The binder covers a surface of a nucleotidyltransferase domain-containing protein from an unclassified Methanoculleus that runs from acidic loops, across exposed strands, to a helical patch rich in nonpolar side chains. The binder is a nanobody (VHH), and residues are numbered sequentially along each chain, not by an antibody convention. All structures and outcomes are computed, and none has been checked by experiment.

Target sequence: MKRTRVVLLLARAGIEEIAPGSIAVAIYGSTSAGTFDEQSDIDILIIGDEGQVDHDRVLALEAETGREVQVTAVPYYRWEQMKEAGDLFVASVLRNHVLVTGAAL

Starting binder sequence: EVQLVESGGGLVQPGGSLRLSCVGSGRISSFDQMGWYRQAPGQEPEFLARIRSSGRTNYADSVKGRFTISRDLAKSTVYLQMDYLKPEDTAVYYCNALITRVFGMAWGQGTQVTVSS

Computed backbone of the complex, before any changes:
Amino acid sequence: MKRTRVVLLLARAGIEEIAPGSIAVAIYGSTSAGTFDEQSDIDILIIGDEGQVDHDRVLALEAETGREVQVTAVPYYRWEQMKEAGDLFVASVLRNHVLVTGAAL
Amino acid sequence: EVQLVESGGGLVQPGGSLRLSCVGSGRISSFDQMGWYRQAPGQEPEFLARIRSSGRTNYADSVKGRFTISRDLAKSTVYLQMDYLKPEDTAVYYCNALITRVFGMAWGQGTQVTVSS
């Protein structure tokens, strides 16, 4: 899978550290699909708790890329329940994402 | 507990248009985003479009230029305007809503769209 220039910028700005202690960090949406354009937001999924999100890091990612960053934190047990249930949001993410760090989704 | 109800599906000829509606039981401005997905029998589910609380929208490439998501906050309604419909757009269409602060997600029951000559 090819990475976009935006993914490289996110790595430089420390996306791997956006949620210390979380189980996984992934990019999804148009950024992961390679269809990213000048106005696209950056979608980040955290498998973990909202409290693990480093908001200064979120600001740094926005500054480096010039784009809004949307973070969605899903607790592990909820993610697994939704996956087992065939949830369409989960299925969509599983189909197209870039795992940044942590366990496979 | 928030409920979402989709409507506006039906049978339409190729090249035709439909407007789907998704009515929420509460104020939809309280969600961080709302969106549309679809699934046809034997196919993987597909993200189509979303609208964030800011009003910002995103589209899947497969529908960009043909589908438009919008909302009317006073009516607690999100719309999907679908133009230039093709047989491959045949599916059940679902509306969803997401809150990220205390993770929560709601889905509608779905509305069938059939594009056939």

At the start, the binder's CDR2 residues Arg50, Arg52 and Arg56 face target Asp41 and Asp43. In CDR3, Thr100, Phe103 and Met105 lie along target Thr72, Val74, Arg78, Met82 and Phe89, while the framework gathers around target Leu88 and Phe89. Each trial modifies the current lead, initially this design, and its changes are carried forward only if they improve on it.

Trial 1 assesses R50Q+R56Q+M105S, whose predicted binding is far weaker than that of the current lead. The changes remove the charges that pair with target Asp43 and Asp41, along with the methionine that rests against target Met82 and Phe89. No reliable bound arrangement emerges, and the loss cannot be assigned to any one change.

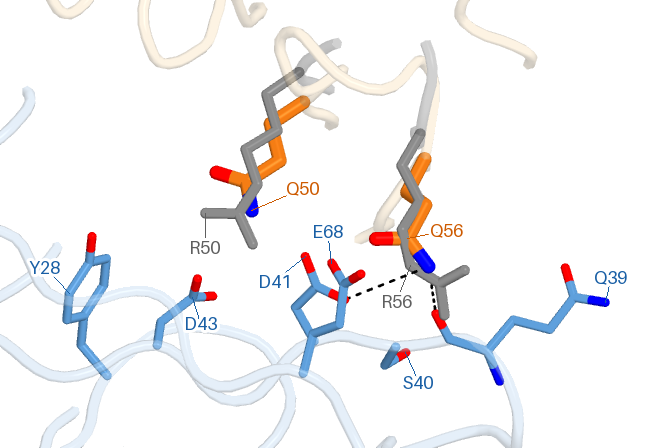
R56Q and R50Q near target Gln39, Asp41, Asp43 and Glu68, with old side chains gray, new ones orange and target residues blue, as in all close-ups. In every panel, a dashed line is a polar contact in that particular model; the text goes by what most predictions agree on, which may be fewer bonds.

The I99R variant of trial 2 is predicted to bind better and becomes the current lead. Neither isoleucine nor arginine at this CDR3 position makes a lasting contact with the target, so the contacts do not explain the gain. An effect on loop shape or overall charge is possible.

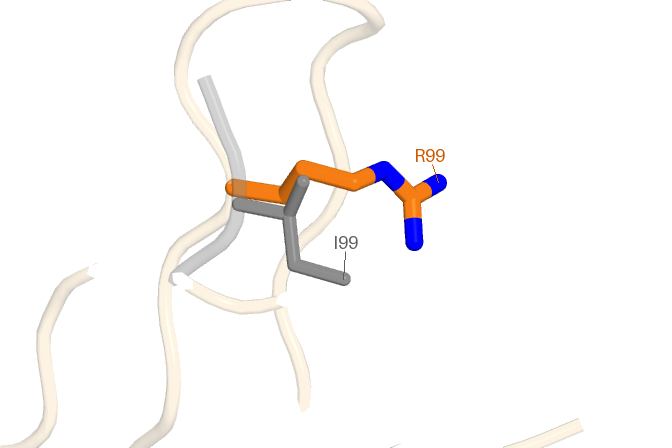
I99R, with no target residue close enough to be drawn.

With R52P in place in trial 3, modelled binding is weaker than for the current lead. Binder Arg52 forms salt bridges with target Asp41 and Asp43 and a hydrogen bond with Gln70, whereas proline only grazes Asp41 and Gln70. Binder Arg56 also loses a salt bridge to target Glu68, though it gains contact with Gln39. Proline is short and cannot donate hydrogen bonds, which probably suits this polar site poorly.

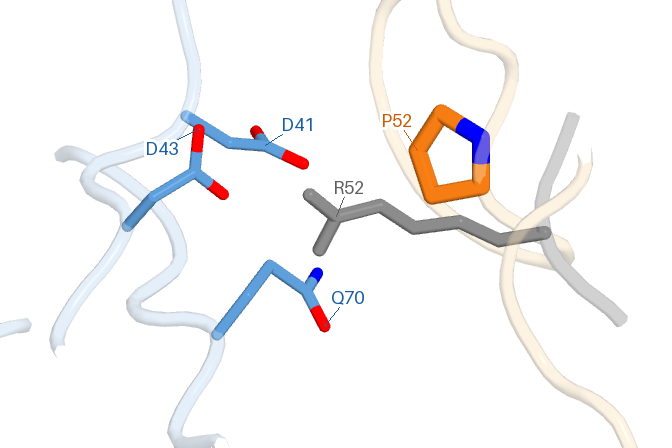
R52P with target Asp41, Asp43 and Gln70.

In trial 4, R52Y leaves predicted binding about as it is. Tyrosine gives up the salt bridges but lies against target Asp41, Asp43 and Gln70 and hydrogen-bonds to Asp43, while binder Leu98 gains contact with target Phe89. Reach and a polar tip can apparently stand in for charge here.

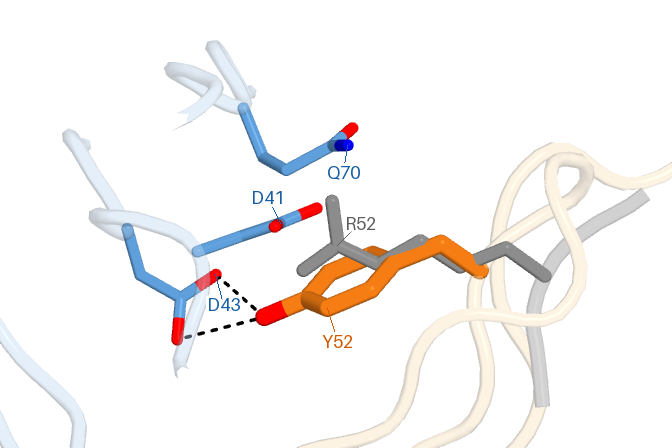
R52Y with target Asp41, Asp43 and Gln70.

In the complex modelled for trial 5, the R56Y variant binds less favorably than the current lead. Binder Arg56 pairs with target Asp41 and Glu68. Tyrosine instead touches Gln39 and Asp41 and hydrogen-bonds to the backbone of Gln39 and Ser40. These neutral contacts seem not to make up for a positive charge near the carboxylates.

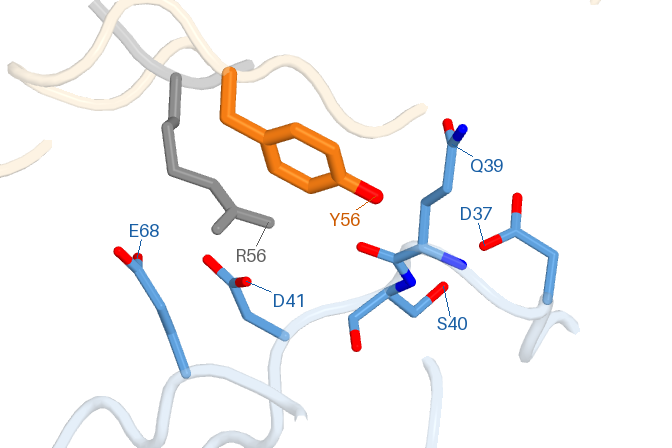
R56Y with target Gln39, Ser40, Asp41 and Glu68.

Grafting R56I+N58R+F103Y onto the current lead in trial 6 greatly loosens its predicted grip. Ile56 loses the salt bridges to target Asp41 and Glu68, although Arg58, also in CDR2, forms new ones with Asp41 and Asp43. Tyr103 keeps most of the phenylalanine's contacts but leaves target Pro75. Losing Arg56 plausibly contributes, given trial 5, and so may placing a hydroxyl in a largely nonpolar site.

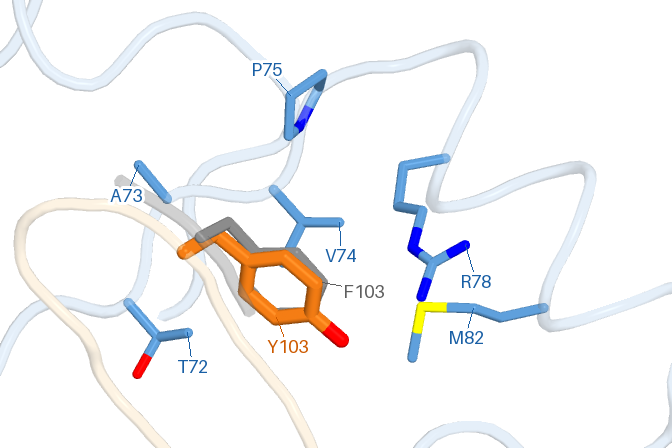
F103Y with target Thr72, Val74, Pro75, Arg78 and Met82.

Trial 7 concerns T100Y, for which computed binding is weaker than that of the current lead. Threonine sits against target Thr72, and tyrosine extends this contact to Gln70. Binder Arg101 gains a salt bridge to target Glu50, but binder Met105 loses touch with target Met82. The large ring may shift CDR3 on the strand, offsetting the added contacts.

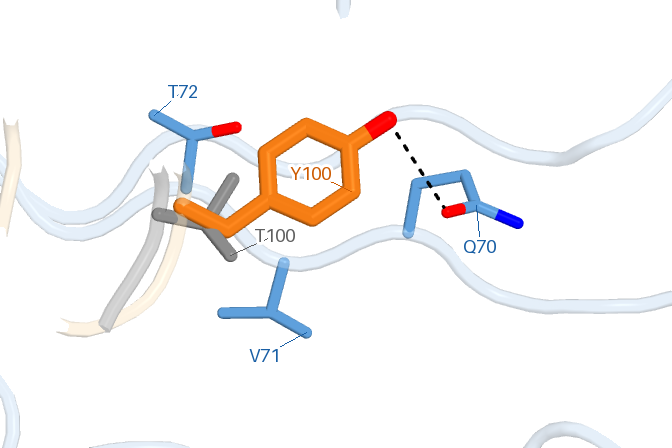
T100Y with target Gln70, Val71 and Thr72.

The R50I+T100L+F103Y variant of trial 8 is predicted to bind far worse and is dropped. It removes the charge facing target Asp43, enlarges the side chain at target Thr72 and adds a hydroxyl to the ring beside target Val74 and Met82. The binder cannot be placed with confidence, so no new contacts can be interpreted.

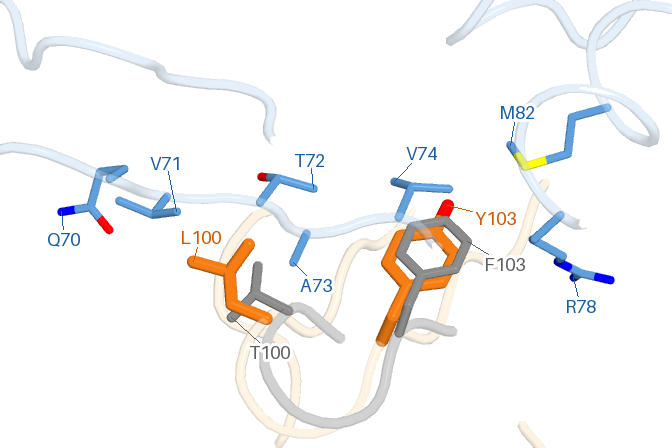
F103Y and T100L with target Gln70, Thr72, Val74, Arg78 and Met82.

With N58R+R101M+F103W in trial 9, predicted binding is about the same as for the current lead. Asn58 and Arg101 scarcely meet the target, whereas Arg58 pairs with target Asp43 and Met101 lies against target Glu50, Val53 and Val71. Trp103 keeps the phenylalanine's contacts and also reaches target Phe89, and binder Thr100 gains a backbone hydrogen bond with target Ala73. A larger ring is tolerated in this combination, but the extra contacts bring no net gain.

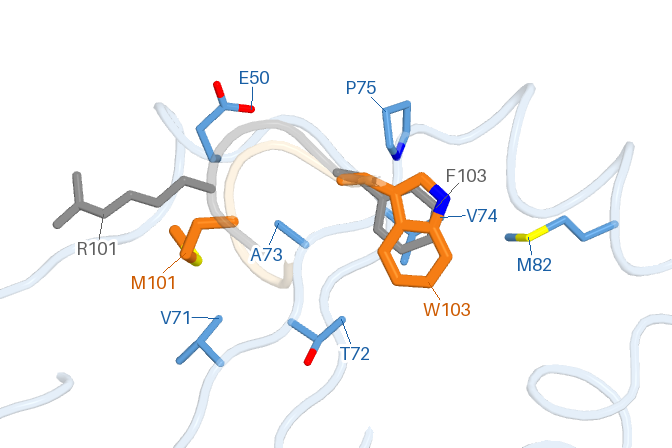
F103W and R101M with target Glu50, Val71, Thr72, Val74, Pro75 and Met82.

In trial 10, R50N has no clear effect on modelled binding. The salt bridge to target Asp43 disappears, and asparagine finds no stable partner. Binder Gln33 and Thr100 now engage target Gln70, and binder Asn58 hydrogen-bonds to the backbone of target Asp41. Arg50 appears dispensable, perhaps because these contacts compensate.

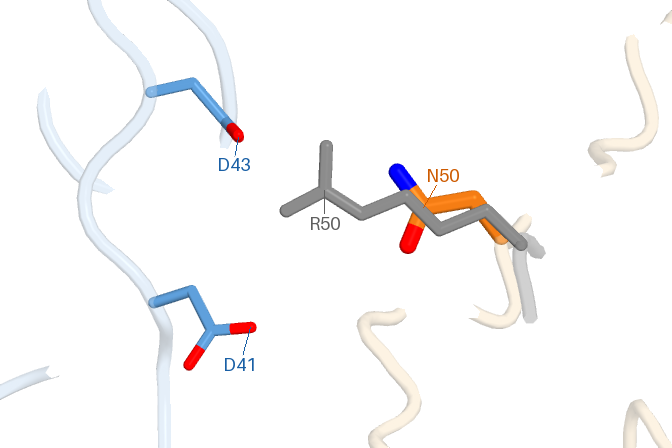
R50N with target Asp41 and Asp43.

In the complex modelled for trial 11, the R50Y+N58K+F103Y variant binds much less favorably than the current lead. Tyr50 only brushes the target's aspartates, while Lys58 takes over the salt bridge to Asp43 and hydrogen-bonds to Ser30 and the backbone of Asp41. Tyr103 loses contact with target Thr72. F103Y recurs from trials 6 and 8, which casts suspicion on its hydroxyl, but other changes accompany it each time.

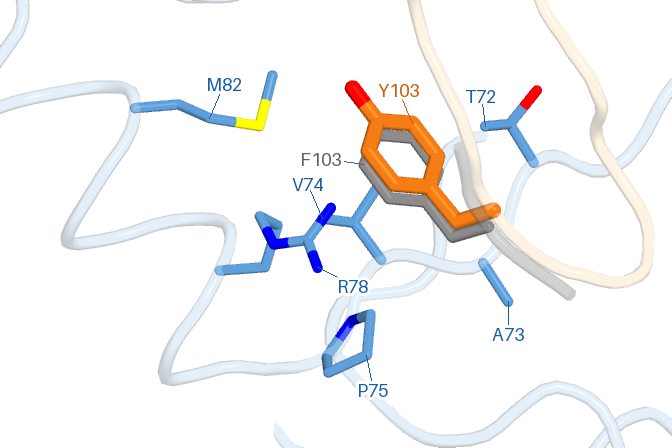
F103Y with target Thr72, Val74, Pro75, Arg78 and Met82.

Grafting Q33N+R52K+G104Y onto the current lead in trial 12 improves its predicted grip, and this variant becomes the current lead, retaining Arg99. In CDR1, Asn33 hydrogen-bonds to target Gln70, where Gln33 has no lasting contact. Lys52 keeps the salt bridge to target Asp41 and exchanges Asp43 and Gln70 for Glu68. Tyr104, like the glycine it replaces, makes no persistent contact. Binder Thr100 and Arg101 settle against target Gln70 and Glu50, respectively, while binder Met105 leaves target Met82. The polar partners may be better matched, but no single change can be credited.

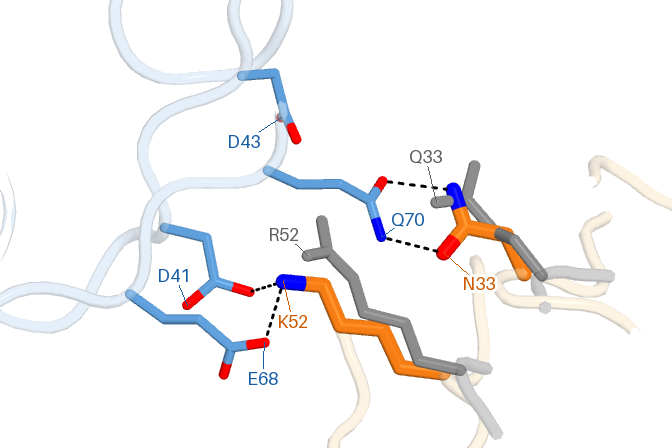
R52K and Q33N with target Asp41, Asp43, Glu68 and Gln70.

Trial 13 assesses R101Y, whose predicted binding is on par with that of the current lead. Binder Arg101 now has a salt bridge to target Glu50 and a hydrogen bond to His55. Tyrosine loses both but still rests against Glu50, which gains a hydrogen bond from the backbone of binder Val102. The charge pair seems to add little.

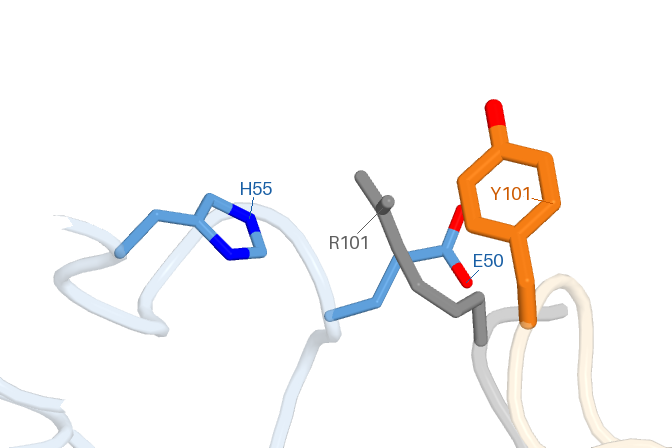
R101Y with target Glu50 and His55.

The L98V variant of trial 14 is predicted to bind worse and is set aside. Leucine only skims target Thr72, and the shorter valine makes no lasting contact. Binder Asn33 and Thr100 both lose target Gln70, binder Lys52 moves from target Glu68 to Asp43, and binder Met105 regains target Met82. These scattered effects suggest that Leu98 helps position its neighbours.

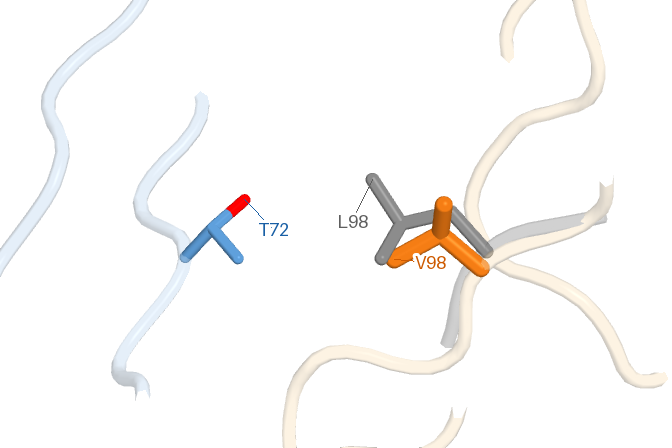
L98V with target Thr72.

With R50K in place in trial 15, computed binding is about the same as for the current lead. Lysine preserves the salt bridge to target Asp43, and binder Lys52 turns from target Glu68 to Asp43 as well. The aspartate appears to accept either positive side chain.

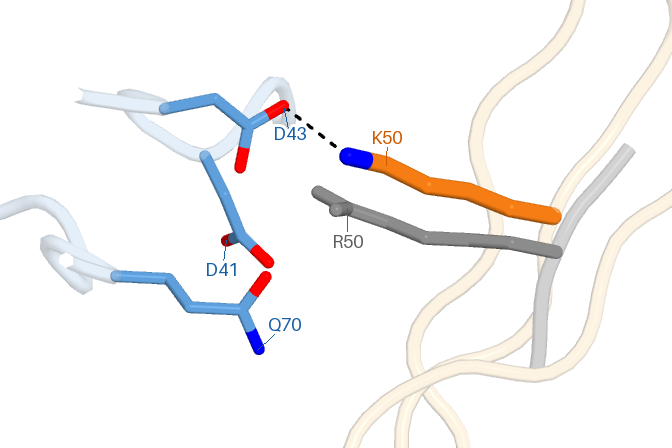
R50K with target Asp41, Asp43 and Gln70.

In trial 16, F103R greatly weakens predicted binding. Phenylalanine nestles among target Thr72, Val74, Arg78 and Met82, and with arginine in its place no dependable bound arrangement is found. This single change probably fails because it replaces a nonpolar ring with a charge that is costly to bury and may be repelled by target Arg78.

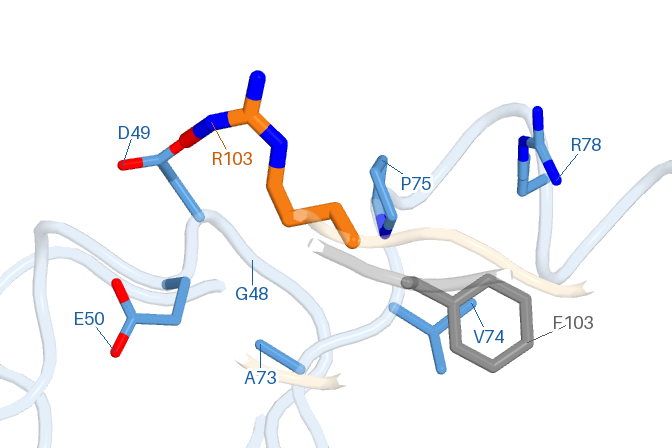
F103R with target Glu50, Ala73, Val74, Pro75 and Arg78.

In the complex modelled for trial 17, the R50K+T100G+R101Y variant binds about as favorably as the current lead. Lys50 retains target Asp43. Gly100 trades contact with target Gln70 and Thr72 for a backbone hydrogen bond with Ala73, and Tyr101 gives up the arginine's polar bonds to spread over target Glu50, Val53, His55 and Val71. Binder Leu98 closes on target Thr72, while binder Pro45 loses its backbone hydrogen bond to target Arg95. The gains and losses apparently balance.

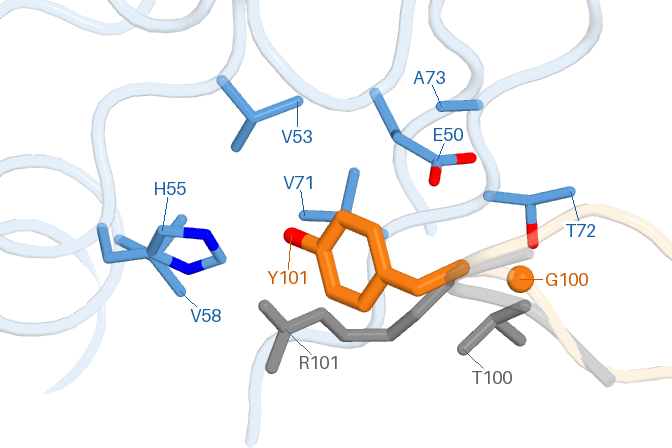
R101Y and T100G with target Glu50, Val53, His55, Val71, Thr72 and Ala73.

Grafting R101G onto the current lead in trial 18 leaves its predicted grip essentially unchanged. Glycine hardly reaches target Glu50, and the salt bridge and the hydrogen bond to His55 are gone. Together with R101Y, this suggests that the side chain contributes little, perhaps because water competes well for these polar groups.

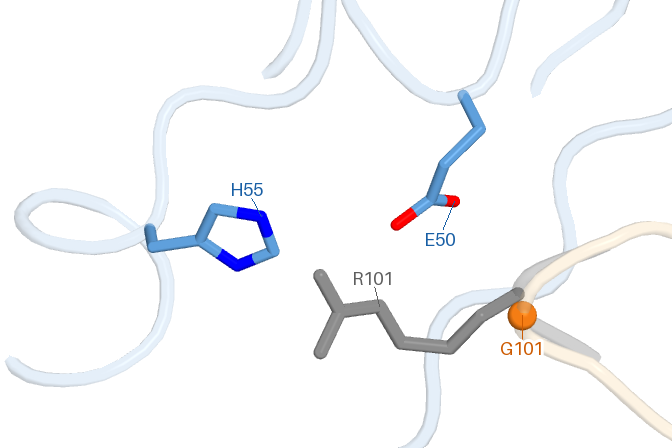
R101G with target Glu50 and His55.

Trial 19 concerns R50G, whose predicted binding matches that of the current lead. Glycine loses the salt bridge to target Asp43, but binder Lys52 leaves target Glu68 to pair with that aspartate. As with R50N, neighbouring residues appear able to cover for the missing arginine.

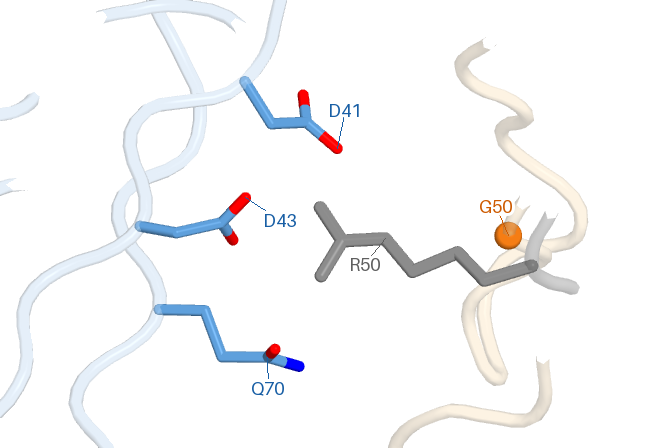
R50G with target Asp41, Asp43 and Gln70.

The best design overall comes from trial 12 and carries Q33N+R52K+I99R+G104Y. It is predicted to bind far better than the starting design, and its interface is modelled with confidence.

Final binder sequence: EVQLVESGGGLVQPGGSLRLSCVGSGRISSFDNMGWYRQAPGQEPEFLARIKSSGRTNYADSVKGRFTISRDLAKSTVYLQMDYLKPEDTAVYYCNALRTRVFYMAWGQGTQVTVSS

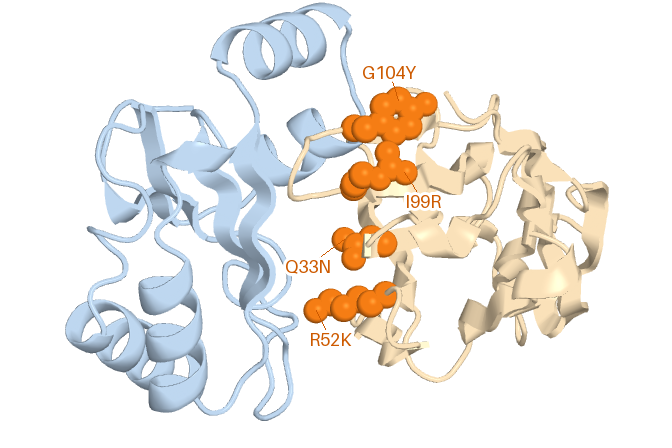
The whole final complex, with the target pale blue, the binder pale orange and side chains that differ from the start as orange spheres.

Against this target, the predictions favor a nonpolar aromatic side chain at binder position 103, set against target Val74 and Met82. Phenylalanine serves, and tryptophan is tolerated in combination. Arginine is strongly disfavored there, and tyrosine is suspect though never tried alone. Binder Tyr37, Pro45, Tyr94, Met105 and Trp107 cover the adjoining patch around target Leu88 and Phe89, but their individual contributions are untested.

At the target's acidic patch of Asp41, Asp43 and Glu68, the predictions favor arginine over tyrosine at binder position 56 and a long, polar-tipped side chain at 52, where arginine, tyrosine and, in combination, lysine are accepted but proline is not. Near target Gln70 and Thr72, they favor keeping binder Leu98 rather than valine and avoiding a bulky tyrosine at 100. Arg99 is favored without a direct contact, and Asn33, Lys52 and Tyr104 are supported only as a set. The salt bridges from binder positions 50 and 101 can each be given up at no clear predicted cost, and adding contacts does not by itself improve modelled binding.